The binder covers a largely helical surface of a bacterial rubrerythrin diiron-binding domain-containing protein, where aromatic and aliphatic side chains lie among charged ones. An 89-residue minibinder meets this surface with its first helix, which holds every position swapped below. All structures and binding effects described here are predicted by computation, not measured in a laboratory.

Target sequence: MNIFDFAMQMEKDGEEYYREIARKTKDRGIETIMNMLAEEEVKHYQILLEMKTRTPKVPETKILANVKNIFAEMKERHEEPSPDQPQIEMYKKARELEKKSQDFYEEKSGVVETEEQKEILLKLADEEKRHFHIIENIITFVSRPHTWLENAEFKHLEDY

Starting binder, the first lead: NNVDPKELSNIISLVQYIKFNANWLLFEAQEALEALEAAGTDPAEQARLRRLIAHLERILALKRRMDASTDPAEQLRLGKEIYRRFQRV

Predicted complex (target, then binder):
């Protein structure tokens, strides 16, 4: 399988997985964030599709712009987490897959034909790194004791 | 139909993850097989990889059938088969 064809499949699978998490979560903030992550995967899919025929631009979008505010609203609610074990396992699996996606883009950036393709893949790797940190914050949110959250700081909020 | 909606929901989520993982494993297995074929080495590993690739392709074909189905009983049956086959990977 060509690396761009596989990357497109990976992004499609990622979109579908985020939509599935969004469907199952009972937290409105997490639902919104998962759908935002799914839209980022759609953007990545389109970029990769265009790379097969020409050198696209990576658009500067604001898909994730509101994620920081959503985490702030979630923290403000002070709800006790009631993690469904299948739900937290889905977040952990998503985190694992984002790390693999980041590593894939970093690795393949070293073997593509043009400097422009390299730069695009490194930008995609950086975006997958942001997804990793968003998912880590979600895992922290759903795993914490009530009093621990009042003192906790979510990591890498400025990176979104 | 005697389909438990919660059981169906859980299997749908699980097989979505299995699809993602199966596509990843398929890519890795194909890359490894191509390298061994180019080197002309390790025919036993080449045979193992060909069996793994065929197994993963069967799982993905079952997932496509499940996605195309509108019958919850068929969806659950296919989802359980996908899970059973993936456990052997």
């Amino acid at each position: 399988m060509n690396i761009f064809d596989f990357a497109m499949q990976m992004e499609k699978d990622g979109e579908e997985y985020y939509r599935e998490i969004a469907r199952k979560t009972k937290d409105r903030g997490i639902e919104t964030i998962m759908n935002m992550l799914a839209e980022e995967e759609v953007k990545h899919y389109q970029i990769l599709l265009e790379m097969k025929t020409r050198t696209p631009k990576v658009p500067e979008t604001k898909i994730l712009a509101n994620v920081k505010n959503i985490f702030a609203e979630m923290k403000e609610r002070h709800e006790e987490p009631s993690p469904d074990q299948p739900q937290i396992e889905m977040y952990k699996k998503a985190r694992e897959l984002e790390k693999k996606s980041q590593d894939f883009y970093e690795e393949k950036s070293g073997v593509v034909e043009t400097e422009e393709q390299k730069e695009i893949l490194l930008k995609l790797a950086d975006e997958e790194k942001r997804h990793f940190h968003i998912i880590e914050n979600i895992i922290t949110f759903v795993s914490r004791p009530h009093t621990w959250l009042e003192n906790a700081e979510f990591k890498h909020l400025e990176d979104y | 139909n005697n389909v438990d909606p919660k059981e169906l929901s859980n299997i749908i989520s699980l097989v979505q993850y299995i699809k993602f993982n199966a596509n990843w494993l398929l890519f890795e297995a194909q890359e490894a097989l191509e390298a061994l074929e180019a080197a002309g080495t390790d025919p036993a590993e080449q045979a193992r990889l060909r069996r793994l690739i065929a197994h993963l392709e069967r799982i993905l074909a079952l997932k496509r059938r499940m996605d195309a189905s509108t019958d919850p009983a068929e969806q659950l049956r296919l989802g359980k088969e996908i899970y059973r086959r993936f456990q052997r990977v």

## Round 1: Y17Q

Binder Tyr17 rests against the target's own Tyr17, Lys93 and Leu97. With mutant Y17Q, predicted binding is greatly diminished. The variant cannot be placed reliably on the target, which suggests that a small polar amide is a poor substitute for the broad ring.

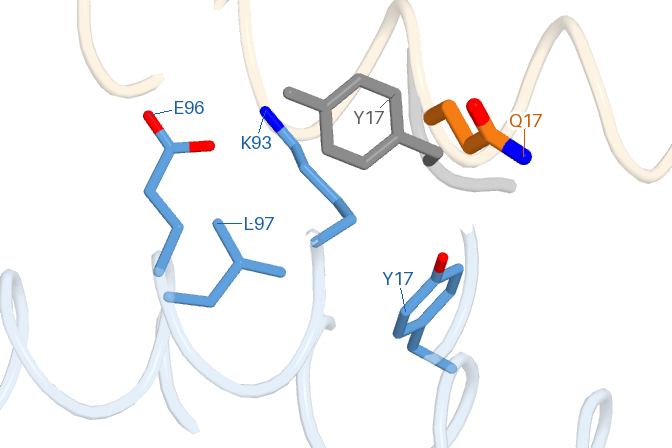
Y17Q beside target Tyr17, Lys93, Glu96 and Leu97, with the old side chain gray, the new one orange and target residues blue. The close-ups each come from a single predicted structure, whose polar contacts are dashed; a bond that most other predictions lack is treated as absent in the text.

## Round 2: Y17M

Methionine now replaces the same ring. The Y17M variant shows reduced predicted binding, though the loss is milder than with glutamine. Methionine keeps contact with target Tyr17 and Lys93 but misses Leu97, so a flexible hydrophobic chain appears to do only part of the ring's job.

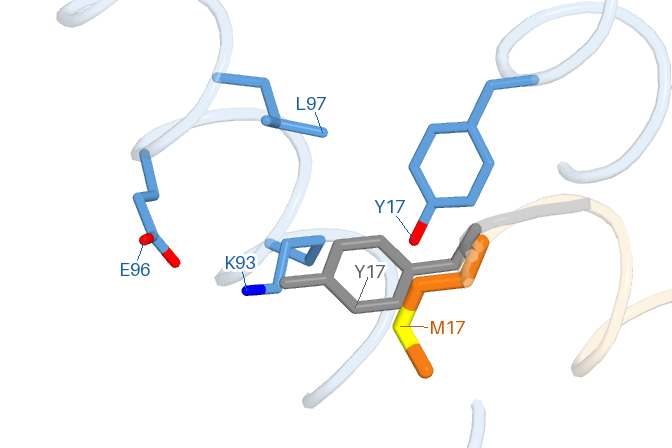
Y17M with target Tyr17, Lys93, Glu96 and Leu97.

## Round 3: Y17E

Y17E puts an acid where the ring meets target Lys93. Binding is expected to fall sharply relative to the current lead. Glutamate forms a salt bridge with that lysine but loses target Tyr17 and Leu97. A charge pair apparently cannot replace hydrophobic coverage here, and the binder keeps its tyrosine.

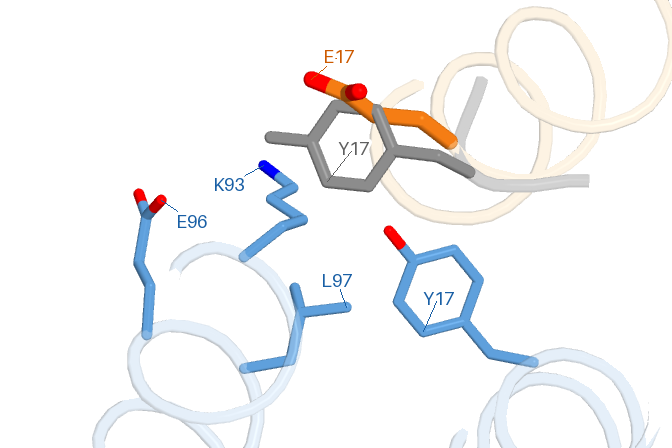
Y17E with target Tyr17, Lys93, Glu96 and Leu97.

## Round 4: Q16N

Binder Gln16 lies against target Glu16 and Tyr17 and hydrogen bonds to the former. Mutant Q16N has much weaker predicted binding. Asparagine, one methylene shorter, finds a hydrogen bond to target Glu20 but gives up the original contacts. The lost packing is a likely cause.

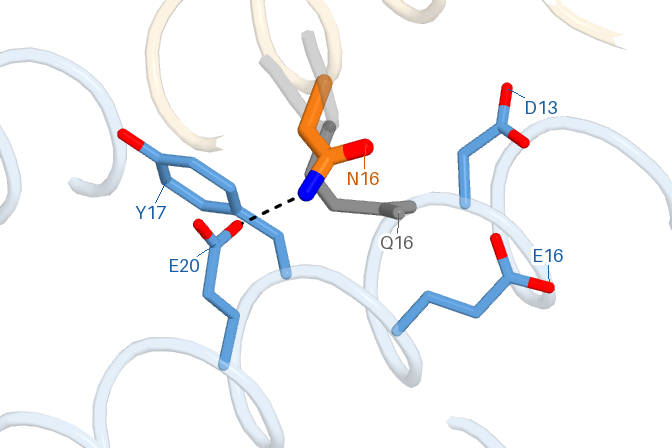
Q16N with target Asp13, Glu16, Tyr17 and Glu20.

## Round 5: S9Y

Binder Ser9 hydrogen bonds to target Arg23. The S9Y variant shows strongly reduced binding in the model. Tyrosine instead leans on target Lys24 and makes a backbone hydrogen bond with it, while binder Asn10 loses its own bond to that lysine. The bulky ring probably disturbs this polar edge.

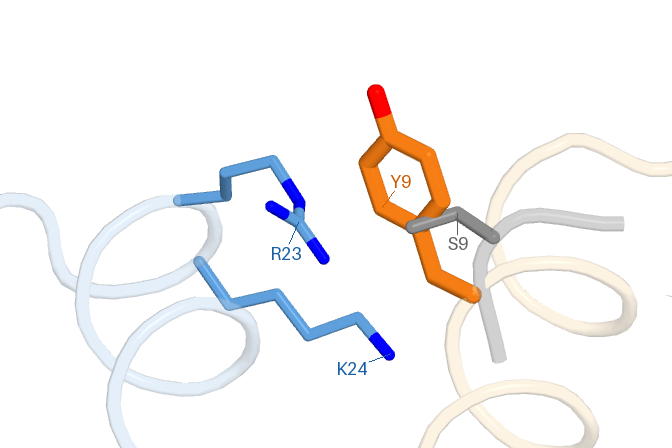
S9Y with target Arg23 and Lys24.

## Round 6: E31D

Binder Glu31 only grazes target Lys108. With E31D, binding is expected to stay about level with the current lead. Aspartate makes no lasting contact, and binder Phe27 trades target Phe104 for Met1. Position 31 seems to contribute little at this stage, and the swap is not kept.

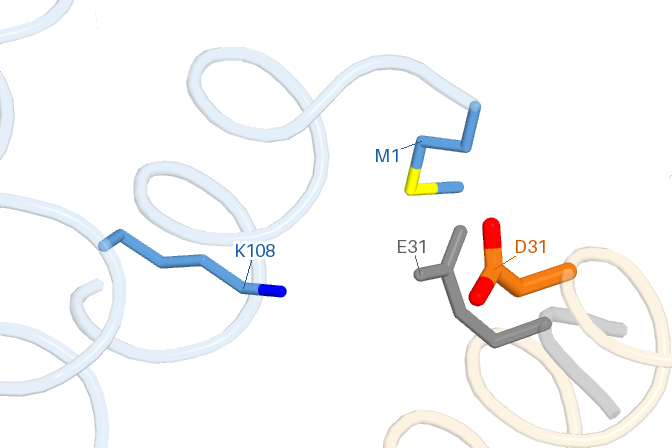
E31D with target Met1 and Lys108.

## Round 7: I12V

Binder Ile12 is in marginal contact with target Glu20 and Arg23. In mutant I12V, predicted binding is essentially preserved. Valine brushes the same residues, so the missing methyl group probably did little for the interface. The current lead stands.

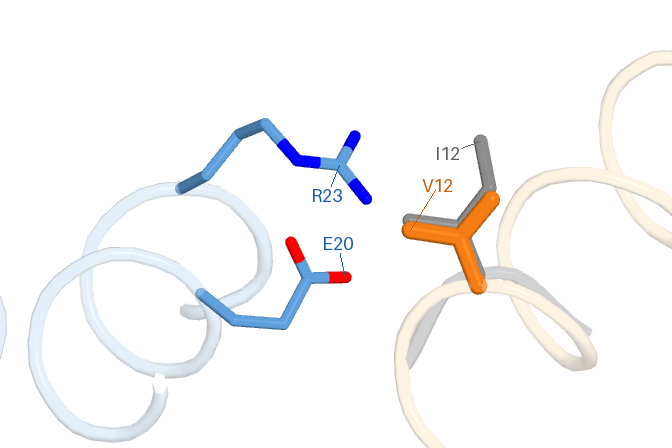
I12V with target Glu20 and Arg23.

## Round 8: N23K

Binder Asn23 sits against target Gln9 and hydrogen bonds to target Asp13. The N23K variant shows far poorer predicted binding. Lysine makes a salt bridge with Asp13 but leaves Gln9. A compact amide may fit better than a second long cation at an aspartate already paired with binder Lys19.

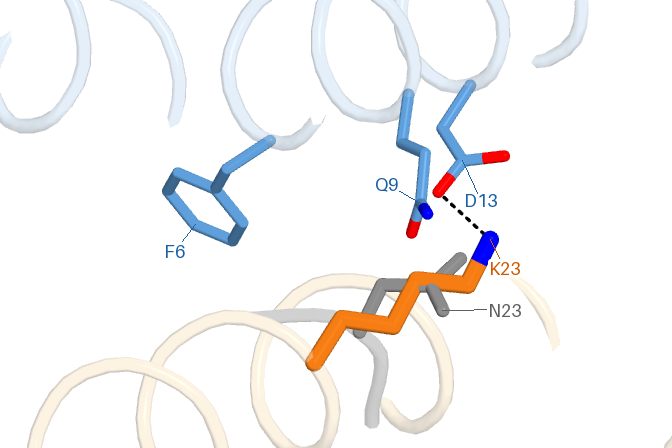
N23K with target Phe6, Gln9 and Asp13.

## Round 9: K19R

Binder Lys19 lies along target Asp13 and forms salt bridges with it and with target Glu16. With K19R, binding is expected to decrease steeply. Arginine retains these contacts, but binder Gln16 loses its hold on target Glu16, and binder Ser9 its bond to target Arg23. The larger guanidinium group may unsettle its neighbors, so matching the charge is seemingly not enough.

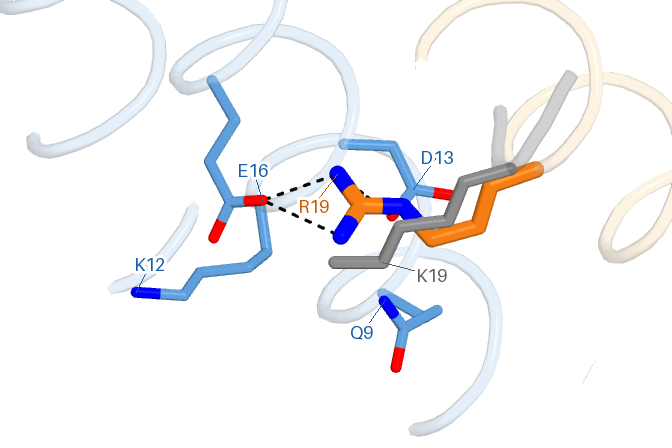
K19R with target Gln9, Lys12, Asp13 and Glu16.

## Round 10: W24E

Binder Trp24 nestles among target Phe6, Met10, Lys100, Ser101 and Phe104. Mutant W24E suffers a large drop in predicted binding. No dependable bound arrangement emerges. Removing the indole probably leaves a largely nonpolar hollow unfilled, and a carboxylate is costly to bury there.

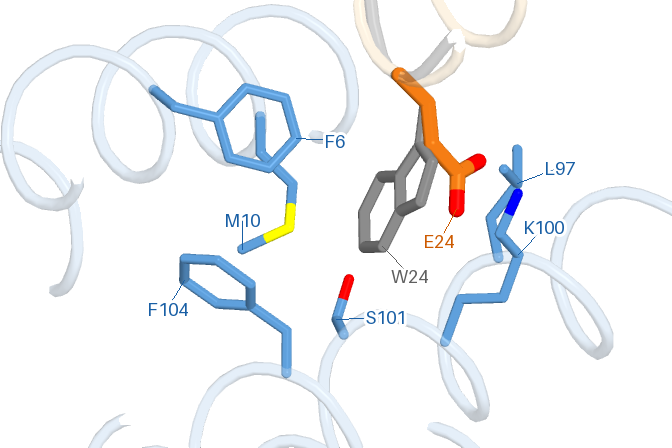
W24E laid onto the earlier design's pose, with target Phe6, Met10, Leu97, Lys100, Ser101 and Phe104.

## Round 11: Q16I

Q16I places a branched hydrocarbon where binder Gln16 touches target Tyr17 and hydrogen bonds to target Glu16. The variant shows improved predicted binding and becomes the current lead. Isoleucine gives up the hydrogen bond but fits against target Glu16, Tyr17 and Glu20. Together with the asparagine result, this suggests that covering the ring and the glutamates' carbon stems matters more than bonding to their tips.

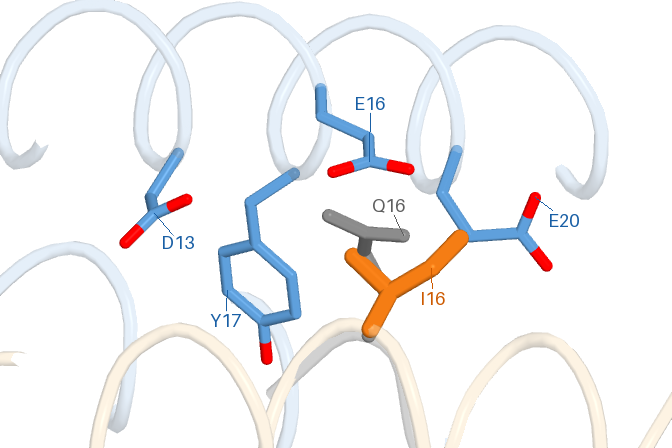
Q16I with target Asp13, Glu16, Tyr17 and Glu20.

## Round 12: E28R

Binder Glu28 makes only glancing contact with target Lys100. Once E28R is introduced, binding is expected to increase, and this variant, carrying Ile16 as well, becomes the current lead. Arginine forms a salt bridge with target Glu107, which likely outweighs its closeness to the positive target Lys108. New contacts elsewhere may help, including a hydrogen bond from binder Asn21 to target Lys100.

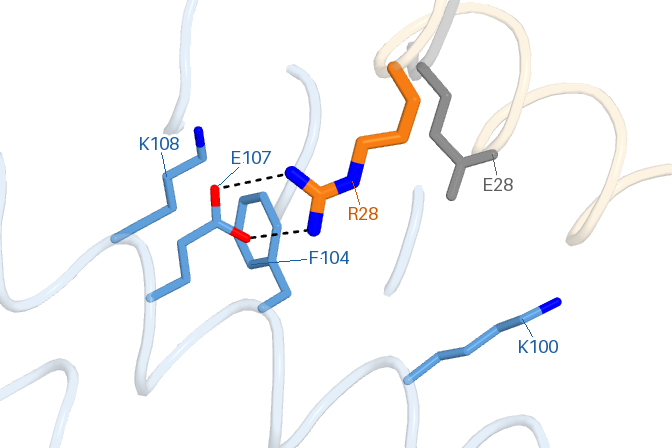
E28R with target Lys100, Phe104, Glu107 and Lys108.

## Round 13: S9T

In the current lead, binder Ser9 hydrogen bonds to target Lys24. With mutant S9T, predicted binding is diminished. Threonine touches the lysine without making that bond. As with tyrosine, added bulk seems to interfere with the polar contacts that serine allows.

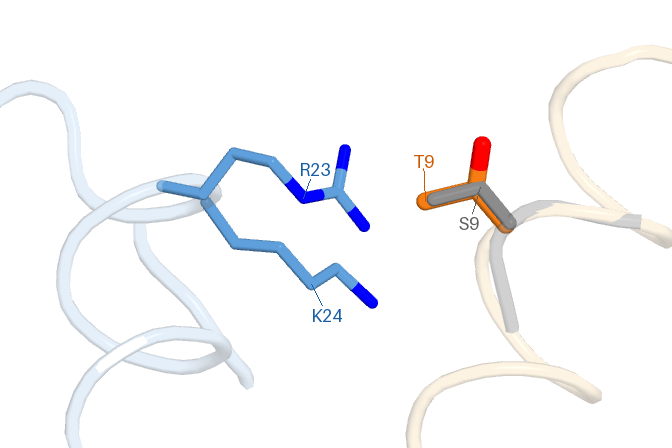
S9T with target Arg23 and Lys24.

## Round 14: K19N

K19N removes the charge that pairs binder Lys19 with target Asp13 and Glu16. The variant shows greatly reduced predicted binding. Asparagine holds no stable contact, and the binder shifts on the target. Taken with the arginine result, this implies that the site needs both a positive charge and lysine's slender shape.

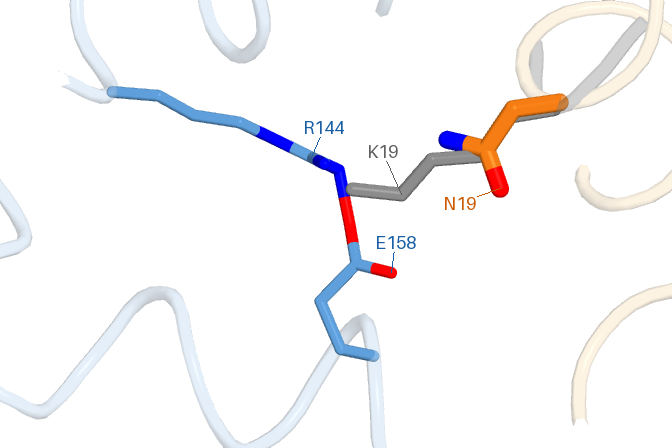
K19N with the old binder laid onto the new pose, showing target Arg144 and Glu158.

## Round 15: N10E

Binder Asn10 hydrogen bonds to target Lys24. With N10E, binding is expected to decrease relative to the current lead. Despite its opposite charge, glutamate hardly reaches the lysine and forms no salt bridge. The shorter amide is probably better positioned.

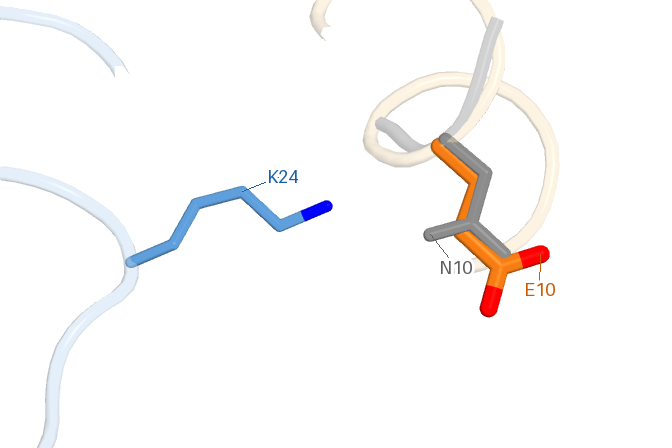
N10E with target Lys24.

## Round 16: R28N

Binder Arg28 pairs with target Glu107, close to target Lys108. Mutant R28N has severely diminished predicted binding. The short, neutral asparagine keeps no steady hold on the target, so losing the salt bridge likely costs more than relieving the repulsion gains.

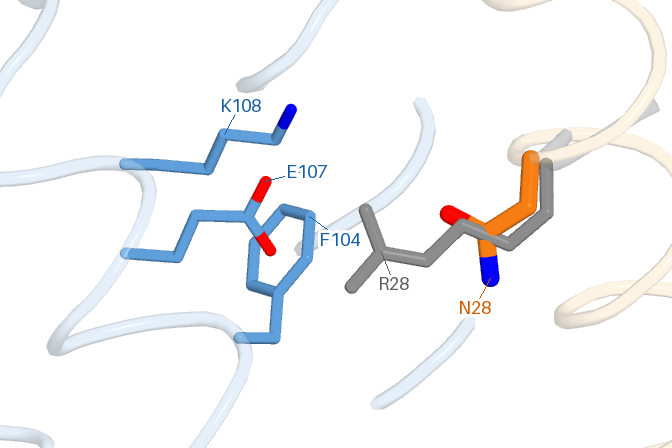
R28N with target Phe104, Glu107 and Lys108.

## Round 17: S13R

Binder Ser13 tucks against target Glu20 and hydrogen bonds to both it and target Lys24. The S13R variant shows much lower computed binding. Arginine reaches target Glu20 and Met90 but loses those bonds and brings a positive charge near Lys24, which also parts from binder Asn10. Repulsion and bulk probably disrupt the network together.

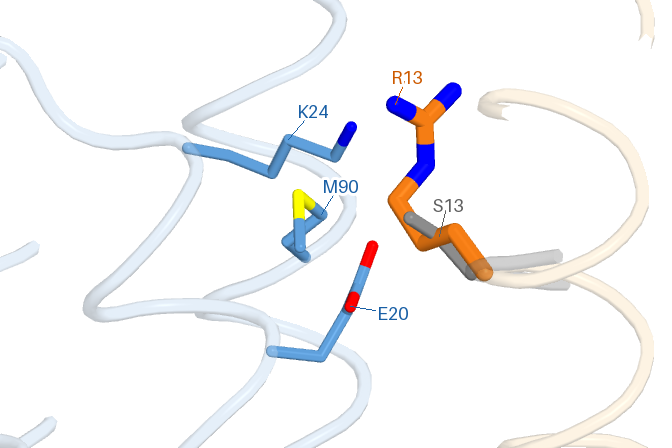
S13R with target Glu20, Lys24 and Met90.

## Round 18: R28D

R28D reverses the charge that links binder Arg28 to target Glu107. Binding is expected to decrease relative to the current lead. Aspartate finds no lasting partner, and binder Tyr17 loses contact with target Glu96. The missing salt bridge is again a likely cause, although the contacts do not explain why aspartate fares less poorly than asparagine.

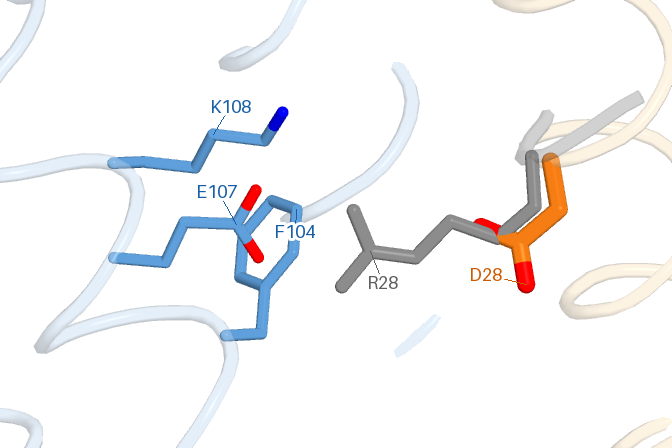
R28D with target Phe104, Glu107 and Lys108.

## The final design

The best design overall is the round 12 variant, which carries Q16I and E28R. Its interface is modelled with confidence, and its predicted binding is far better than that of the starting binder.

Final sequence: NNVDPKELSNIISLVIYIKFNANWLLFRAQEALEALEAAGTDPAEQARLRRLIAHLERILALKRRMDASTDPAEQLRLGKEIYRRFQRV

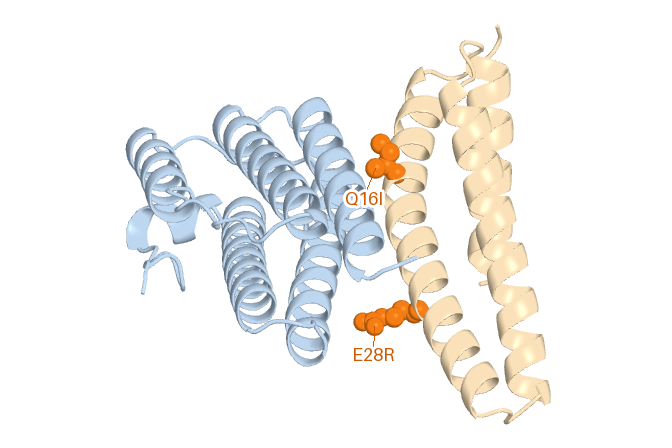
The whole final complex, with the target pale blue, the binder pale orange and the side chains that differ from the start as orange spheres.

## What this target wants

The predictions favor a helix with a hydrophobic face. Binder Trp24 occupies the hollow around target Phe6, Met10 and Phe104, binder Tyr17 covers target Tyr17, Lys93 and Leu97, and binder Ile16 adds nonpolar contact alongside. Binder Phe20 and Phe27 extend this face, although neither is tested by a swap.

Around it, the predictions favor closely fitted polar groups on the binder: Lys19 for target Asp13 and Glu16, Asn23 for target Gln9 and Asp13, and the long, positive Arg28 for target Glu107. Near target Glu20 and Lys24, they prefer the binder's small, neutral Ser9, Asn10 and Ser13. Binder positions 12 and 31 tolerate the conservative swaps tried.

The models disfavor replacing the binder's rings at 17 or 24 with polar groups, adding bulk at 9 or 13, and putting short polar side chains at 16, 19 or 28. They also caution against choosing by charge alone, since Glu17, Lys23 and Arg19 on the binder all form salt bridges yet are predicted to weaken binding greatly.